Engineer: The target is the flagellar assembly factor FliW from Clostridium beijerinckii: MKFISKVHGEITYDEKNIIIFNKGILGFDELKRFILIELEEYEPFKLLHSLEDDGVGLIVTSPYDFFEDYELKLSEDIINNLKIEMPKDVMVITTITLNSEAKKITTNLQGPIIINISNNLGEQIILDNSKYKIKQPLIGE

The starting binder is a nanobody: EVQLVESGGGLVQPGGSLRLSCAASGFTISDYYMSWVRQAPGKGLEWIGRIDHIGSTSYNPSLKSLVTISRDNSKNTLYLQMNSLRAEDTATYYCARHILYFDGKTLILSGALDYWGQGTTVTVSS

This is the structural model for those sequences.
Amino acid sequence: MKFISKVHGEITYDEKNIIIFNKGILGFDELKRFILIELEEYEPFKLLHSLEDDGVGLIVTSPYDFFEDYELKLSEDIINNLKIEMPKDVMVITTITLNSEAKKITTNLQGPIIINISNNLGEQIILDNSKYKIKQPLIGE
Amino acid sequence: EVQLVESGGGLVQPGGSLRLSCAASGFTISDYYMSWVRQAPGKGLEWIGRIDHIGSTSYNPSLKSLVTISRDNSKNTLYLQMNSLRAEDTATYYCARHILYFDGKTLILSGALDYWGQGTTVTVSS
């Protein structure tokens, strides 16, 4: 399968790897179908790209790669919505806001994206912990 | 009983390589995020890297070129491959398990560590 991104050019994907966001992602409620693509030259970052809007691709990373004490708590509603049956089903990613200055790159720790990798259902949640910021610098100081 | 047992330490010359092992019992290693941590003599703890549920790894940027984390789920064992060793890599090396709670109604996944091994000592000396 192939898709043309306005920013990333031609993207090849397998239909079985499509991630369904039944509620969309914040700011893109209407977009339901996404793919997650490795960015090998830009580890640890990945690309979460819409299949329904060729201009919507989100740079993402694991928050655990940068924040040693990051804690995710999933409620029963989210576990049920995503049909999570075991811990290894769960992938956690956060969106990145790029900046030409590395110290100004931020990630949204308050709004992690949860993907059940066994069924490819995804949902963005809002954590109920005031210490997690929407614009958290990746490089502390 | 949860247990983590490190092995494979010893004396190595500068520029040498070692692979450390961490045998896990009392839990399934692939269900958890797992980390390697080290402590040089007289120094604080230094995080080396982590492997997640799906086998994706992340590393301390200062050590990234020197280390590789892997696991063998059939042996319930975590590994740390270390290359191009230097005198400053002399330390006690620990594997540790990240906090995970799941009862079907609540999942908690934390970067914090709840169980540690006893450690294995690596000495880099000419």

Where do they meet?

Analyst: The binder's CDR3 runs along a target strand, making backbone hydrogen bonds from Tyr70 to Glu76, and reaches the patch around target Pro87. CDR1 and CDR2 meet a helical stretch at target Tyr64 and Asp65. Numbering is sequential along each chain, not an antibody scheme. Every structure and outcome here is a computed prediction rather than a measurement.

Engineer: In CDR2, His53 lies against target Pro87 and Lys88 and hydrogen-bonds to the Pro87 backbone. What does His53Phe do?

Analyst: It comes out ahead in the prediction and becomes the running best. Phe53 loses the hydrogen bond but still touches both residues. A nonpolar ring probably suits the proline ring and the lysine's hydrocarbon stem better.

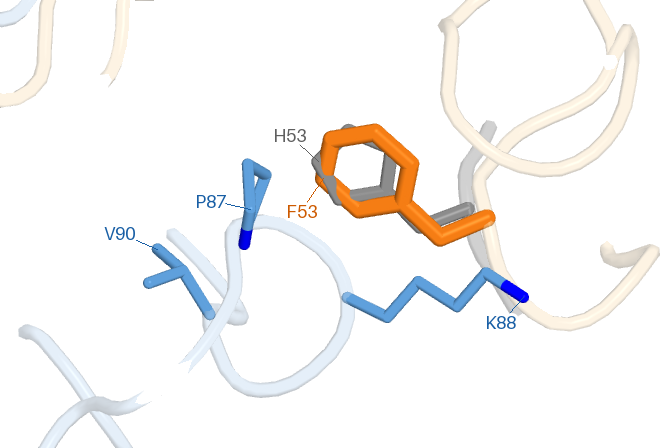
His53Phe beside target Pro87, Lys88 and Val90, with the old side chain gray, the new one orange and target residues blue. These views use one predicted model apiece and draw its polar contacts as dashes; the text goes by what most predictions agree on, which may be fewer bonds.

Engineer: Ala112 in CDR3 makes a backbone hydrogen bond with target Glu68. How does Ala112Arg fare?

Analyst: The modelled interaction gets stronger, so the substitution is kept. Arg112 retains that bond and adds contact with target Asp69. A long, positive side chain plausibly complements this acidic loop.

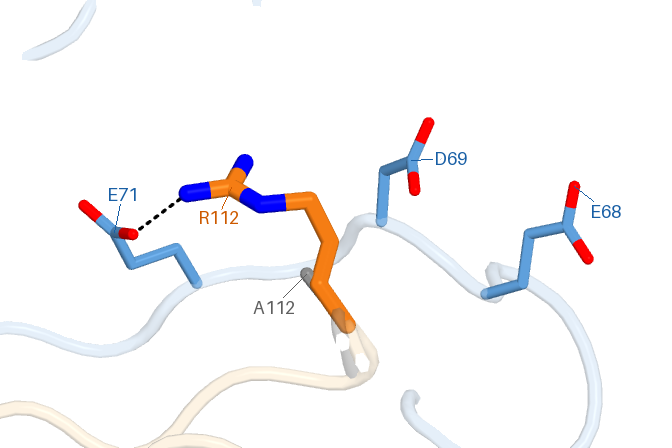
Ala112Arg with target Glu68, Asp69 and Glu71.

Engineer: CDR3's Leu109 rests on target Tyr64, and its backbone bonds to Tyr64 and Leu72. What about Leu109Val?

Analyst: This mutant ranks far lower. Val109 keeps both hydrogen bonds but no longer packs against Tyr64. Binder Arg50 also loses its salt bridge to target Asp65, and Arg112 its bond to Glu68. Valine seems too short to fill the space, which may unsettle nearby contacts.

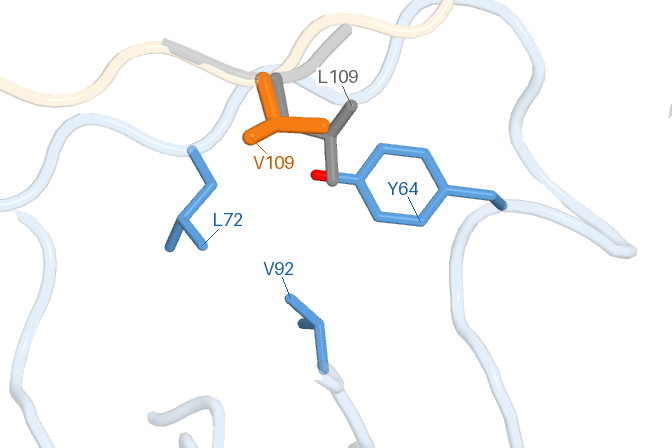
Leu109Val with target Tyr64, Leu72 and Val92.

Engineer: Tyr33 in CDR1 also leans on target Tyr64. What happens with Tyr33Ile?

Analyst: The ranking is about level, and tyrosine stays. Ile33 has no consistent target contact, but binder Arg50 adds contacts with target Ser62 and Asp65, and binder Leu107 with target Val90. Those gains may offset the missing ring.

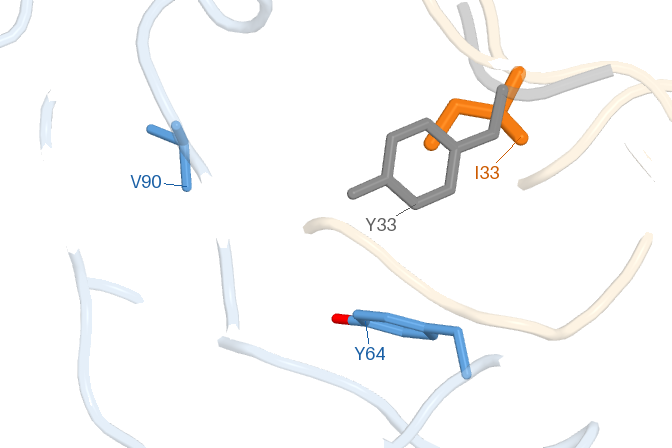
Tyr33Ile with target Tyr64 and Val90.

Engineer: Leu107 in CDR3 sits against target Leu74 and Pro87, pairing its backbone with Leu74. How does Leu107Trp do?

Analyst: It falls far behind in the prediction. No reliable bound arrangement emerges, so there are no new contacts to describe. The bulky indole may simply not fit this hydrophobic recess.

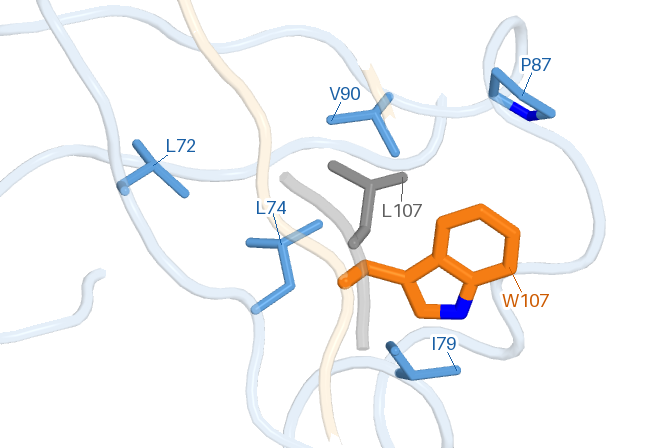
Leu107Trp with target Leu72, Leu74, Ile79, Pro87 and Val90.

Engineer: Binder Arg112 touches target Asp69 and shares a backbone bond with Glu68. What does Arg112Asn give?

Analyst: A weaker modelled interaction, so arginine remains. Asn112 still touches Asp69, but the Glu68 bond disappears. A short, neutral amide is probably a poorer partner for the acidic loop.

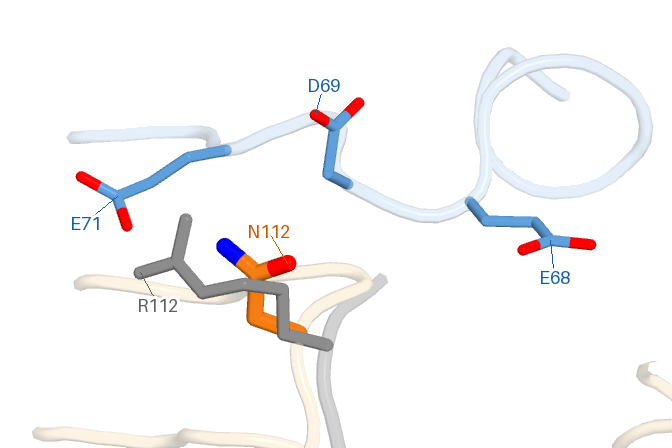
Arg112Asn with target Glu68, Asp69 and Glu71.

Engineer: Arg50 in CDR2 lies on target Tyr64, hydrogen-bonds to its backbone and forms a salt bridge with Asp65. And Arg50Leu?

Analyst: The prediction hardly moves, and the running best stands. Leu50 keeps the Tyr64 packing without either polar link, while binder Ser58 settles against Asp65. Those links may contribute little overall, since charged groups must shed water to pair up.

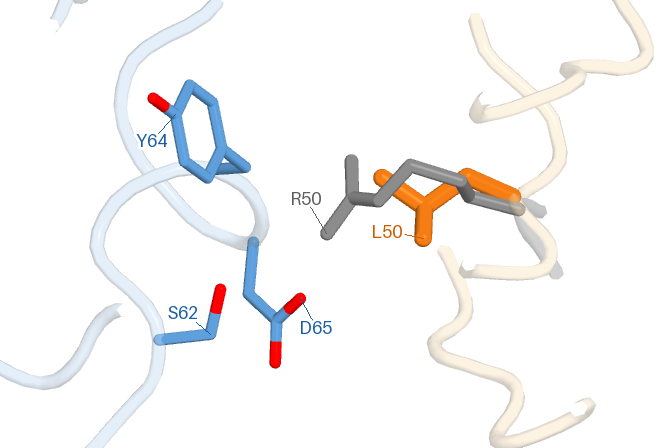
Arg50Leu with target Ser62, Tyr64 and Asp65.

Engineer: Phe102 in CDR3 covers target Glu85, Met86 and Pro87. Where does Phe102Met rank?

Analyst: Far lower than the running best. Met102 keeps those neighbours and adds target Ile84. Binder Lys105 and Thr106 lose their packing against target Glu76 and Lys73, though Thr106 and Ser110 gain hydrogen bonds to the target backbone. The contacts don't readily explain so large a drop; a flat, rigid ring may brace the loop better than a flexible chain.

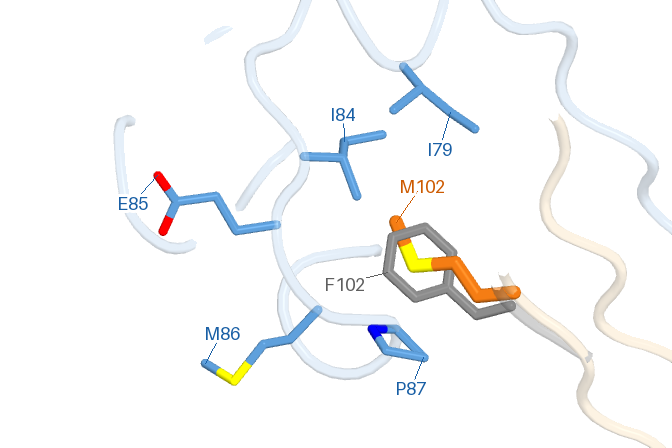
Phe102Met with target Ile79, Ile84, Glu85, Met86 and Pro87.

Engineer: Back at binder Leu107, against target Leu74 and Pro87, what does Leu107Val do?

Analyst: The modelled interaction gets much weaker. Val107 keeps the backbone bond and packing with Leu74 and touches target Ile79, but loses Pro87. Taken with tryptophan, this suggests a recess that needs leucine's reach and has little room for more.

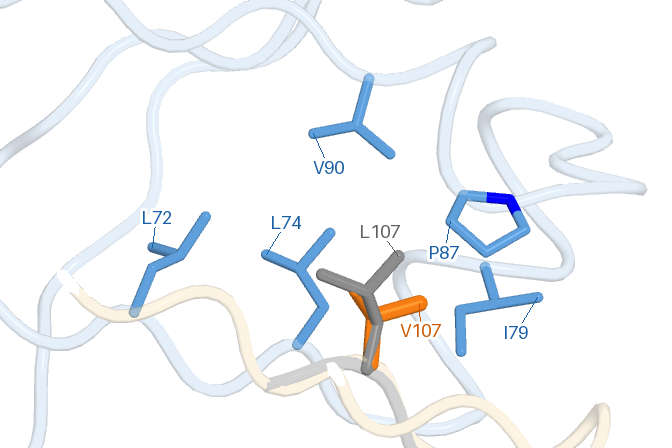
Leu107Val with target Leu72, Leu74, Ile79, Pro87 and Val90.

Engineer: And Tyr33Thr, replacing the binder ring that meets target Tyr64?

Analyst: That mutant comes out behind in the prediction. Like isoleucine, Thr33 has no lasting target contact. Here binder Leu109 also shifts from Tyr64 to target Leu72 and Val90, and Arg112 loses its Glu68 bond. A small polar residue may support the surrounding packing less well than a larger hydrophobic one.

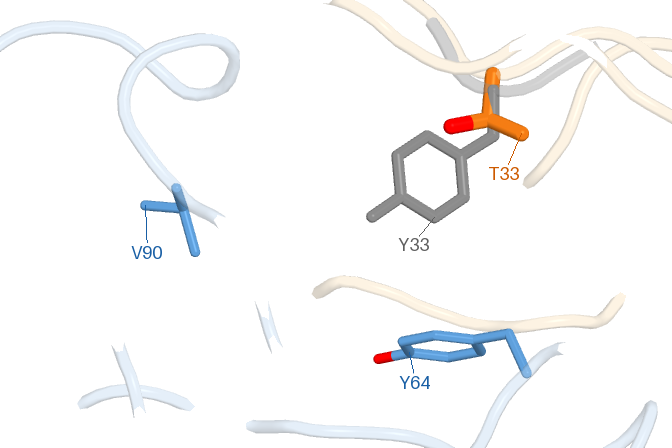
Tyr33Thr with target Tyr64 and Val90.

Engineer: Ser30 in CDR1 only grazes target Lys88. What comes of Ser30Tyr?

Analyst: It ranks about the same and isn't carried forward. Tyr30 is just as marginally in contact with Lys88, although binder Ser110 gains a hydrogen bond to the target Tyr70 backbone. The position probably lies too near the rim for extra bulk to matter.

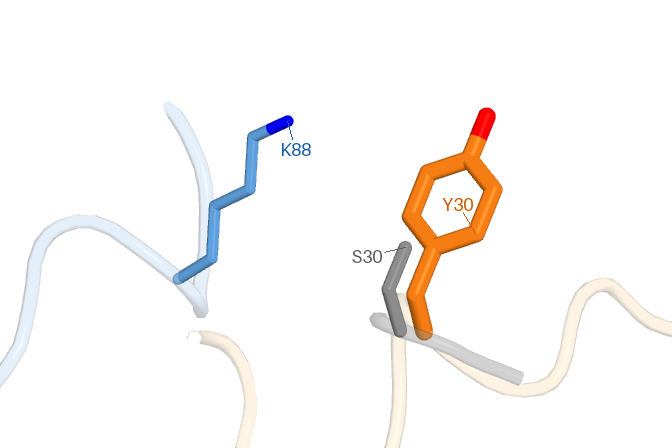
Ser30Tyr with target Lys88.

Engineer: The running best still has Tyr33 against target Tyr64. How does Tyr33Trp compare?

Analyst: It ranks higher and becomes the running best. Trp33 holds the Tyr64 contact and binder Leu107 gains target Val90, while Leu109 stops packing against Tyr64. The broader ring may cover that tyrosine better. With isoleucine level and threonine behind, hydrophobic bulk looks useful here.

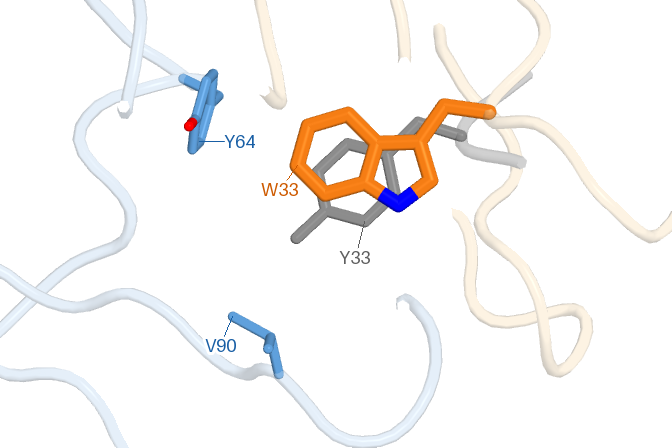
Tyr33Trp with target Tyr64 and Val90.

Engineer: In this design, binder Arg112 touches target Asp69 and forms a salt bridge with it. What about Arg112Tyr?

Analyst: The modelled interaction gets weaker. Tyr112 still lies against Asp69 but cannot form the salt bridge, and binder Leu109 regaining Tyr64 doesn't compensate. Alanine, asparagine and tyrosine all trail arginine, which points to charge rather than size alone.

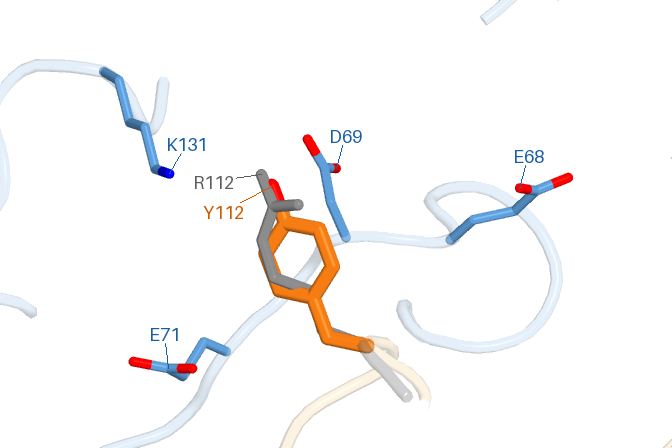
Arg112Tyr with target Glu68, Asp69, Glu71 and Lys131.

Engineer: Lys105 in CDR3 rests against target Glu76, and their backbones hydrogen-bond. How does Lys105His fare?

Analyst: The prediction is essentially unchanged, so lysine stays. His105 keeps both contacts and adds a hydrogen bond to Glu76. That bond may merely make up for losing lysine's positive charge beside the acid.

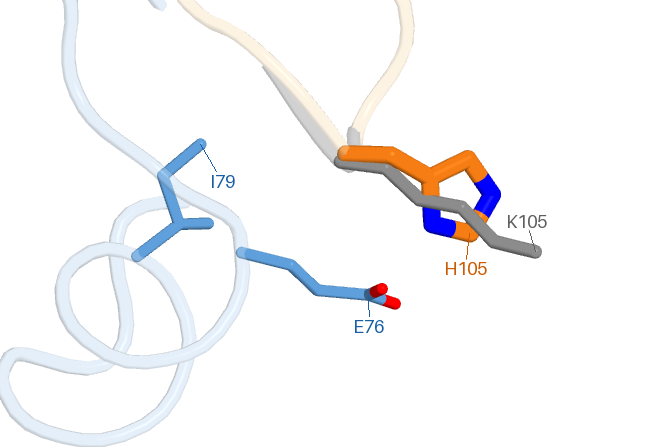
Lys105His with target Glu76 and Ile79.

Engineer: Which design is best overall?

Analyst: His53Phe/Ala112Arg/Tyr33Trp. It ranks far higher than the start, and its interface is predicted with moderate confidence. Its sequence is: EVQLVESGGGLVQPGGSLRLSCAASGFTISDYWMSWVRQAPGKGLEWIGRIDFIGSTSYNPSLKSLVTISRDNSKNTLYLQMNSLRAEDTATYYCARHILYFDGKTLILSGRLDYWGQGTTVTVSS

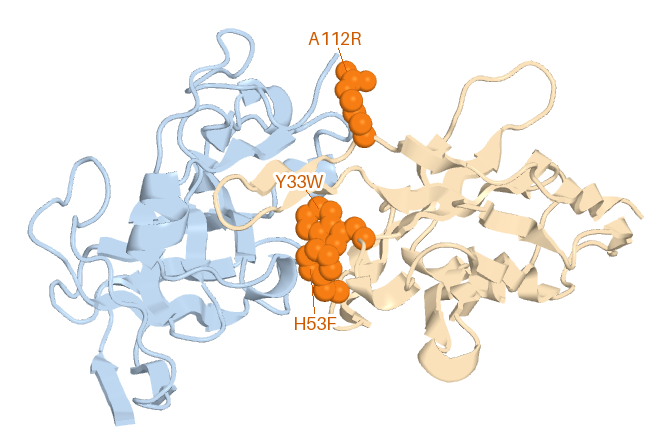
The whole final complex, with the target pale blue, the binder pale orange and the side chains of Trp33, Phe53 and Arg112 as orange spheres.

Engineer: So what does this target want from a binder?

Analyst: The predictions favor a CDR3 that pairs its backbone with the target strand around Leu72 and Leu74, anchored by closely fitting hydrophobic side chains: binder Phe102, Leu107 and Leu109. Around that core they favor a nonpolar ring at binder position 53 against target Pro87 and Lys88, a large aromatic at 33 against target Tyr64, and a long positive side chain at 112 beside target Asp69. Binder positions 30, 50 and 105 each tolerate the one substitution tried, without benefit.

They argue most strongly against shortening either leucine to valine, putting tryptophan at 107 or trading the ring at 102 for methionine, and also against threonine at 33 or a neutral residue at 112. On this modelled surface, side-chain shape and fit appear to matter more than an extra hydrogen bond.